Designing an antibody against a glutathione transferase

The target was a glutathione transferase from a protostome animal, one of a family of enzymes that attach glutathione to reactive compounds. The site spanned strand edges, loops and a helical stretch, with hydrophobic side chains lying among charged ones.

Target sequence: MEYKFYYFPGRGLGEIARQIFALAGVHYEDIRVTQDKWPEIKPLMPFEQMPVLEVDGQQIPQSLAIARYLARKYGILI

Starting antibody Fv: VH: QVQLQQSGTELKKPGASVKISCKATGYSITDYTFEWIKQRPGHGLEWIGEIDLEKDTINYNENFKGKATFTANTSSNTVYMQLSSLTSEDSAVYYCARSLLGFPPQYWGQGTLVTVSA VL: DIVMTQSQKFMSTSVGDRVSVTCKASQNVGYYLAWYQEKPGQSPKTLIYSATNRASGVPDRFTGSASGTDFTLTITNVQSEDLAEYFCQQRRSNPYTFGGGTKLEIK

Folding the sequences together gives this model.
């Protein structure tokens, strides 16, 4: 599994997913989308929002859905 | 408005080199990746490589190492590809294209025809 | 290198028809696949990214799908302006290899 996680540089809505990756010891690419780049990236995201998790290139949107996906996959109670 | 303007047609002898320019307008090149693609008639498309100006990395297709060299000049907002030791197999149209954050290119130059003939 | 195979080099169709262009990867590329359209005398244009997502400005009659290493670009309600060559490209690993192309002719 190749994971890429797209979000703004701050902690915000993306922090739960980052914490689940850390607890599970799972590698992911942390892609920090700066405000000046967001207008060009926005139309490439489902629902034109972040965070987005890519799993082998397939996009999973929405912070709670991402957290539930990872928690279920790696057996972490949240 | 975003544009990529490539230099014009090149006629070269075998053994020479050529430097193709790709000038960006409407934005600074320093935050983007530029990809180079070769197209010979009847042979489809070949990815030559990329220069990522945000990460300062260059990745070549192994088949083009030693043939292609990527450079950039931020003050002229231009990326370059040099092809060395030209042979007839280097006769092609060459494209530059801009991509961002691993997504495929959204902007392509108009192409540069290089013809290598004795 | 990952070989991308487009088994049909030429396809002919009529306006209003449905056509599917296929592409097979020699190994797993996940969803790291793009489709490009090259019209005569024009630069290539990105149609599909991430195997299934339309690029900005691409009509919804263009649809990408994936099943394992098999990828399909489907064009419904084909229009005369769809006369082009269509290429797939895997973007999982260097070199980002293209398929050989499929030329679509429209009557």
């Amino acid at each position: 599994m190749e994971y890429k996680f797209y979000y703004f540089p701050g902690r915000g809505l993306g922090e739960i997913a980052r914490q689940i990756f850390a607890l599970a010891g799972v590698h992911y690419e942390d892609i920090r989308v700066t405000q000046d780049k967001w207008p060009e990236i926005k139309p490439l995201m489902p629902f034109e929002q972040m965070p987005v998790l890519e799993v082998d290139g397939q996009q999973i949107p929405q912070s709670l859905a991402i957290a539930r996906y990872l928690a279920r996959k790696y057996g972490i109670l949240i | 408005q975003v544009q990529l303007q490539q230099s014009g047609t090149e006629l070269k002898k075998p053994g020479a080199s050529v430097k193709i320019s790709c000038k960006a307008t409407g934005y600074s090149i320093t935050d983007y990746t530029f990809e180079w693609i070769k197209q010979r008639p009847g042979h489809g498309l070949e990815w030559i490589g990329e220069i990522d100006l945000e990460k300062d990395t260059i990745n070549y297709n192994e088949n083009f190492k030693g043939k292609a060299t990527f450079t950039a000049n931020t003050s002229s907002n231009t990326v370059y590809m040099q092809l060395s030791s030209l042979t007839s197999e280097d006769s092609a149209v060459y494209y530059c294209a801009r991509s961002l954050l691993g997504f495929p290119p959204q902007y392509w130059g108009q192409g540069t025809l290089v013809t290598v003939s004795a | 290198d990952i070989v991308m195979t487009q088994s049909q080099k030429f396809m002919s169709t009529s306006v209003g028809d449905r056509v599917s262009v296929t592409c097979k990867a020699s190994q797993n590329v996940g969803y790291y696949l793009a489709w490009y359209q090259e019209k005569p005398g024009q630069s290539p244009k990105t149609l599909i990214y991430s195997a299934t997502n339309r690029a900005s400005g691409v009509p919804d009659r263009f649809t990408g799908s994936a099943s394992g290493t098999d990828f399909t670009l489907t064009i419904t309600n084909v229009q005369s302006e769809d006369l082009a060559e269509y290429f797939c490209q895997q973007r999982r690993s260097n070199p980002y290899t293209f398929g050989g192309g499929t030329k679509l002719e429209i009557k």

All structures and binding effects here were computed, not measured. Antibody residues carry H: or L: for the heavy or light chain, target residues have no prefix, and numbering is sequential along each chain. Each mutant was built from and compared with the reference, the best design up to that point.

The first mutant combined L:S50T and L:N53E in CDR-L2, where L:Ser50 had grazed Gly57 and L:Asn53 had hydrogen-bonded to Gln59. Predicted affinity fell sharply. No reliable binding pose emerged, so contacts could not explain the loss.

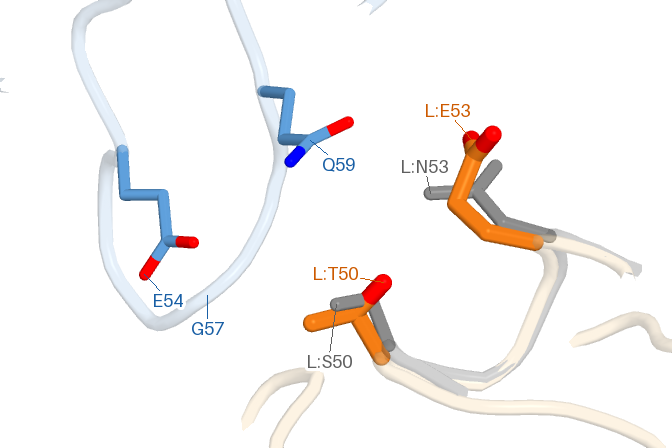
L:S50T and L:N53E overlaid on the reference pose near Glu54, Gly57 and Gln59, with old side chains gray, new ones orange and target residues blue. Only one of the repeated predictions is pictured each time, with dashes for its possible hydrogen bonds; only those that persist from model to model count as bonds in the text.

H:Y32F removed the CDR-H1 hydroxyl that had hydrogen-bonded to Glu40. Predicted affinity rose, and this became the reference. The phenyl ring rested against Glu40, while H:Leu101 reached Tyr6. The hydrogen bond may have done little to repay the cost of stripping water from its partners.

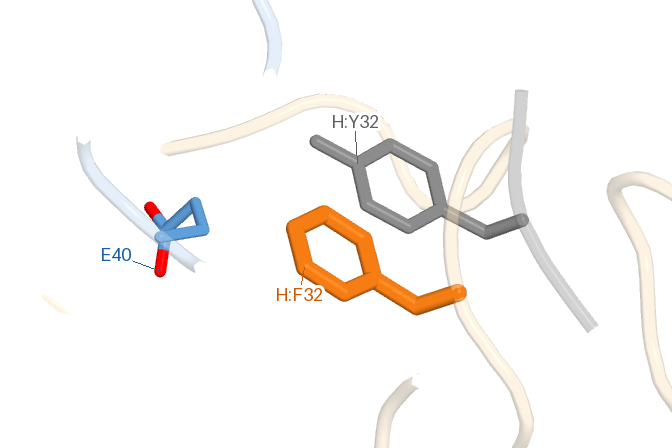
H:Y32F beside Glu40.

L:Y32N replaced a CDR-L1 tyrosine that lay against Asp56 and Gly57 and hydrogen-bonded to Glu2 and the Gly57 backbone. Predicted affinity was lower. Asparagine only brushed those residues, suggesting that nothing in this setting made up for the missing ring.

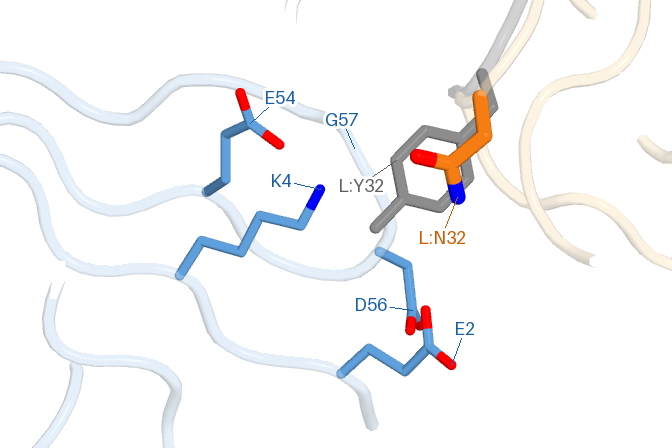
L:Y32N with Glu2, Lys4, Glu54, Asp56 and Gly57.

Next came H:E54D, H:R98K, H:L101Y and L:Y31D. H:Glu54 and H:Arg98 had formed salt bridges with Lys37 and Glu40, respectively, and H:Leu101 had touched Tyr6, Ile31 and Ile41. L:Tyr31 had lain along Gly57 and Gln58, its backbone bonded to that of Asp56. The mutant was far inferior by the score and had no dependable pose. Shortening the salt-bridge partners or putting an acid near Asp56 could have hurt, but the causes were inseparable.

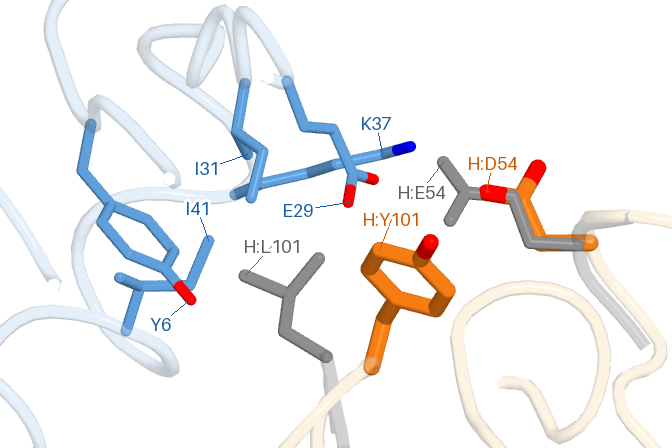
H:L101Y and H:E54D overlaid on the reference pose near Tyr6, Glu29, Ile31, Lys37 and Ile41.

H:F32Y and H:L101F altered the ring against Glu40 and the CDR-H3 leucine among Tyr6, Ile31 and Ile41. Predicted affinity fell steeply. H:Tyr32 touched Lys37 and bonded to Glu40, while H:Phe101 reached Val33 and made a backbone hydrogen bond to Tyr6. The H:Glu54 salt bridge disappeared, but the contacts did not account for so large a drop.

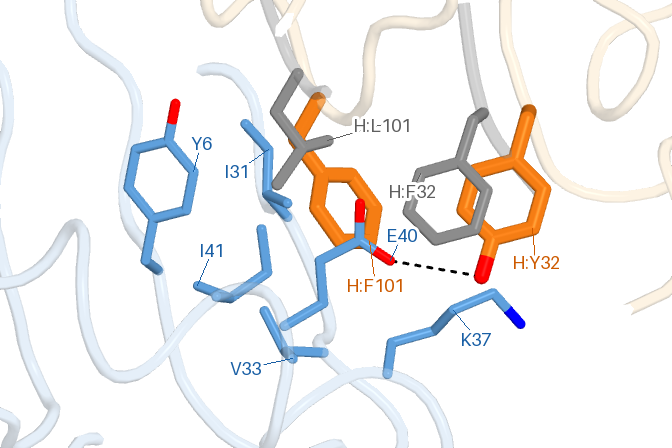
H:L101F and H:F32Y with Tyr6, Ile31, Val33, Lys37, Glu40 and Ile41.

L:N53R lengthened the side chain that hydrogen-bonded to Gln59. Predicted affinity was essentially unchanged, and the reference stayed. Arginine kept the bond and also met Pro46, a contact that apparently added little.

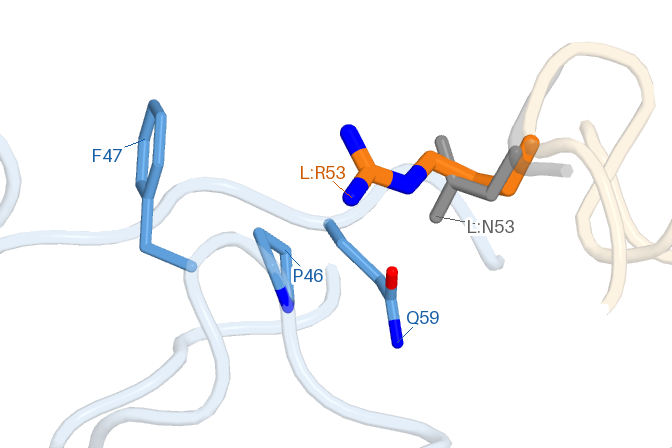
L:N53R near Pro46, Phe47 and Gln59.

The following mutant joined H:F32Y, H:L101Y, L:Y49H and L:N53R. H:Phe32 had touched Glu40, H:Leu101 the patch around Ile31, and L:Asn53 Gln59, while framework residue L:Tyr49 had leaned on Leu44 and bonded to its backbone. Predicted affinity was higher, making this the reference.

H:Tyr101 lay among Ile31, Val33, Lys37 and Ile41, bonding through its backbone to Tyr6 and through its hydroxyl to the Thr34 backbone. H:Tyr32 sat against Lys37, L:His49 preserved the Leu44 contacts, and L:Arg53 met Pro46 and Gln59. H:Lys55 gained a salt bridge to Glu29 as H:Glu54 lost its own. A ring anchored by a hydroxyl, which phenylalanine lacks, plausibly helped, though H:L101Y was never tested alone and had also appeared in a much poorer mutant.

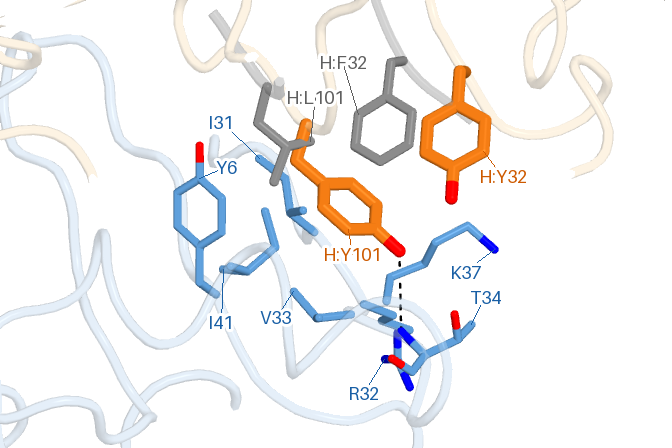
H:L101Y and H:F32Y with Tyr6, Ile31, Arg32, Val33, Thr34, Lys37 and Ile41.

H:Y32A removed the ring resting on Lys37. Predicted affinity fell. Alanine made no lasting target contact, H:Asp31 traded its Lys37 salt bridge for a backbone hydrogen bond, and H:Tyr101 released Thr34. The ring probably helped organize its neighbors.

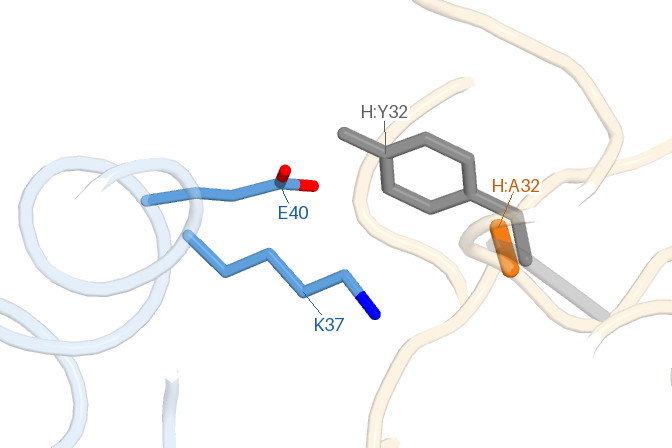
H:Y32A near Lys37 and Glu40.

H:Y32L and L:Y31K replaced the tyrosine at Lys37 and the one running along Asp56, Gly57 and Gln58. This mutant was inferior by the score. Both new residues kept those contacts, although H:Asp31 lost its close fit against Lys37. Flat rings may have suited these surfaces better than flexible chains.

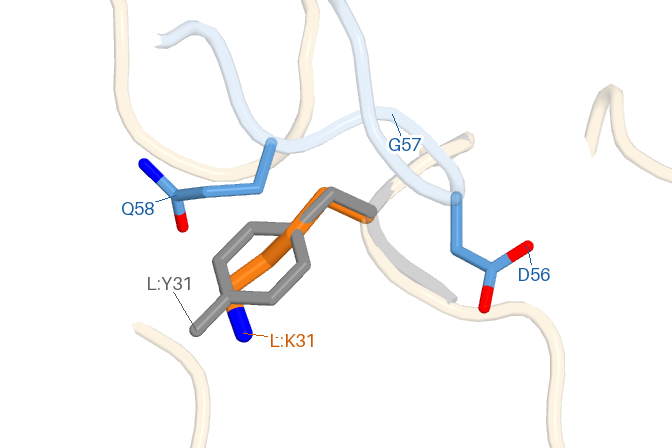
L:Y31K beside Asp56, Gly57 and Gln58.

H:Y32W and L:S56M enlarged residues touching Lys37 and Pro43, respectively. Predicted affinity was lower. Methionine stayed at Pro43, but tryptophan lay against Glu40, and H:Tyr101 lost its hydrogen bonds to Tyr6 and Thr34. The bulkier ring may have disturbed CDR-H3.

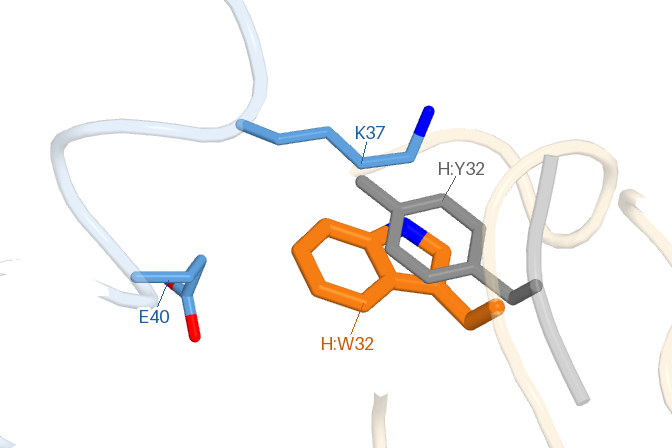
H:Y32W near Lys37 and Glu40.

Another mutant carried H:L100M, H:Q106Y, H:Y107L and L:Y32F. H:Leu100 had touched Lys37 and Ile41, H:Gln106 had met Leu44, H:Tyr107 had skimmed Glu40, and L:Tyr32 had bonded to Glu2 and Gly57. Predicted affinity was much lower. H:Met100 exchanged Lys37 for Glu40, H:Tyr106 stayed at Leu44, and H:Leu107 lost touch with the target. L:Phe32 remained in place without its hydrogen bonds, perhaps leaving an unsuitable nonpolar ring among acids, though the heavy-chain changes could equally have been responsible.

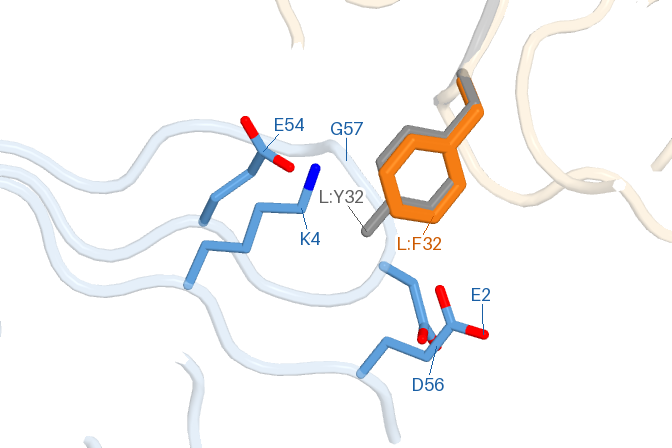
L:Y32F with Glu2, Lys4, Glu54, Asp56 and Gly57.

L:G30H and L:Y32N changed a glycine that scarcely reached Asp56 and the tyrosine bonded to Glu2 and Gly57. Predicted affinity rose, and the pair entered the reference. L:His30 settled against Asp56, L:Asn32 made only glancing contacts, and L:Arg92 gained a salt bridge to Glu2. The smaller residue may have left room for histidine and arginine to engage the acids. Since L:Y32N alone had lowered predicted affinity earlier, its effect seemed to depend on the surrounding sequence.

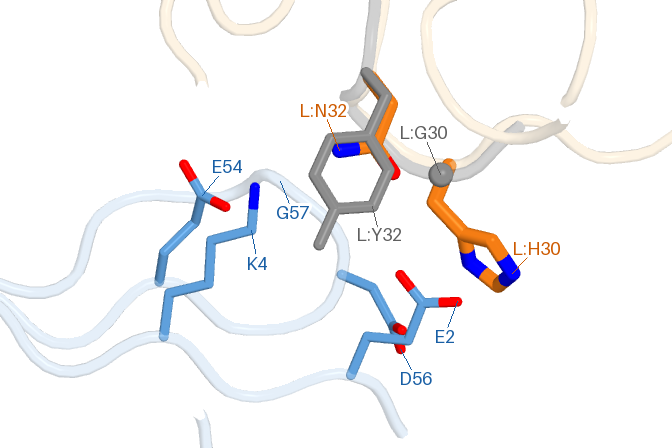
L:Y32N and L:G30H with Glu2, Lys4, Glu54, Asp56 and Gly57.

H:D31S, H:Y32G, H:G102Y and L:A55E came next. H:Asp31 and H:Tyr32 had both engaged Lys37, the former by a salt bridge, while H:Gly102 and L:Ala55 had grazed Lys4 and Leu44, respectively. Predicted affinity fell. H:Tyr102 spread over Lys4, Glu29 and Ile31 and bonded to Glu29, and L:Glu55 stayed peripheral. However, CDR-H1 largely let go of Lys37, H:Lys55 lost its salt bridge, and H:Tyr101 lost its hydrogen bonds. These losses probably outweighed the new ring's contacts.

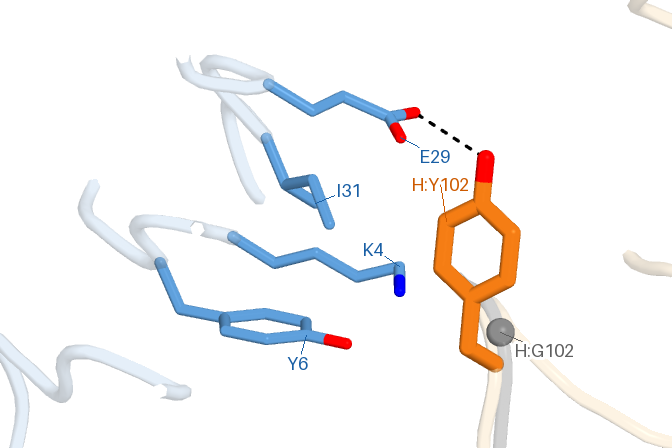
H:G102Y with Lys4, Tyr6, Glu29 and Ile31.

H:K55F and L:R54Y replaced the CDR-H2 lysine paired with Glu29 and a CDR-L2 arginine at the edge of Pro43. The mutant was markedly inferior by the score, with no trustworthy pose. Phenylalanine could not form the salt bridge, but either substitution might have caused the decline.

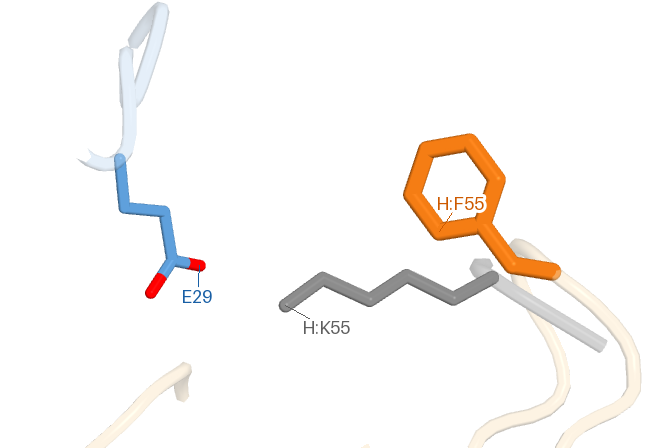
H:K55F overlaid on the reference pose near Glu29.

H:L100F, H:Y101L, L:N32R and L:R92Y were then combined. H:Leu100 had touched Lys37 and Ile41, H:Tyr101 had bonded to Tyr6 and Thr34, L:Asn32 had skirted Glu54, Asp56 and Gly57, and L:Arg92 had paired with Glu2 and Asp56. Predicted affinity fell a long way. H:Phe100 retained only Ile41, H:Leu101 lacked the hydrogen bonds, and L:Tyr92 made no stable contact. L:Arg32 bridged to Glu2 and Glu54 but sat close to the like-charged Lys4, and apparently could not compensate.

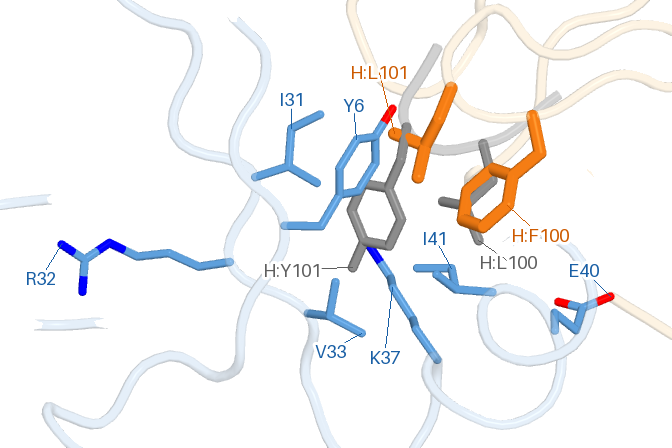
H:Y101L and H:L100F with Tyr6, Ile31, Arg32, Val33, Lys37, Glu40 and Ile41.

The best design overall carried H:L101Y, L:G30H, L:Y32N, L:Y49H and L:N53R. Its predicted affinity was far higher than the starting antibody's, and its interface was modelled with confidence.

Final antibody Fv: VH: QVQLQQSGTELKKPGASVKISCKATGYSITDYTFEWIKQRPGHGLEWIGEIDLEKDTINYNENFKGKATFTANTSSNTVYMQLSSLTSEDSAVYYCARSLYGFPPQYWGQGTLVTVSA VL: DIVMTQSQKFMSTSVGDRVSVTCKASQNVHYNLAWYQEKPGQSPKTLIHSATRRASGVPDRFTGSASGTDFTLTITNVQSEDLAEYFCQQRRSNPYTFGGGTKLEIK

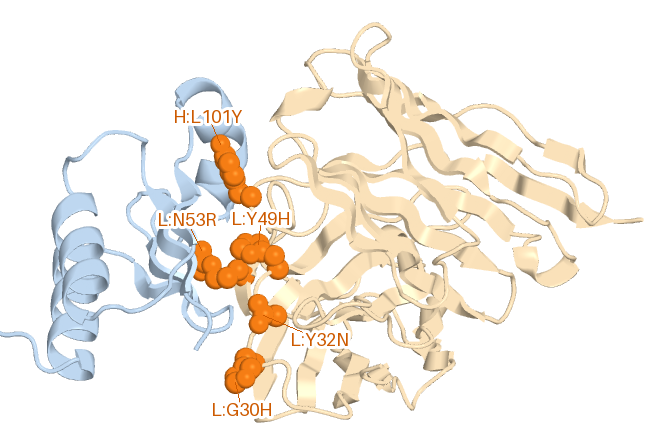
The final complex, with the target pale blue, the antibody pale orange and side chains differing from the start shown as orange spheres.

The predictions favored a hydrophobic center supplied by CDR-H3: leucine at H:100 against Lys37 and Ile41, tyrosine at H:101 covering Ile31 and Val33 while bonding to Tyr6 and Thr34, and phenylalanine at H:103 across Tyr6, Ile41, Leu44 and Met45. H:32 did best with a single aromatic ring. Around that center, the preferred design matched charges, with H:Asp31 at Lys37, H:Lys55 at Glu29, H:Arg98 at Glu40 and L:Arg92 at Glu2 and Asp56. It also placed rings at L:30 and L:31 along the Asp56 loop, with a small polar residue at L:32 beside them, and hydrogen-bonding side chains at L:49 and L:53 for the Leu44 backbone and Gln59.

The predictions argued against shrinking H:32. With less certainty, because the substitutions came in groups, they also disfavored tryptophan there, acids at L:31 or L:53, aromatics in place of the basic salt-bridge partners, and added bulk that cost H:Tyr101 its hydrogen bonds.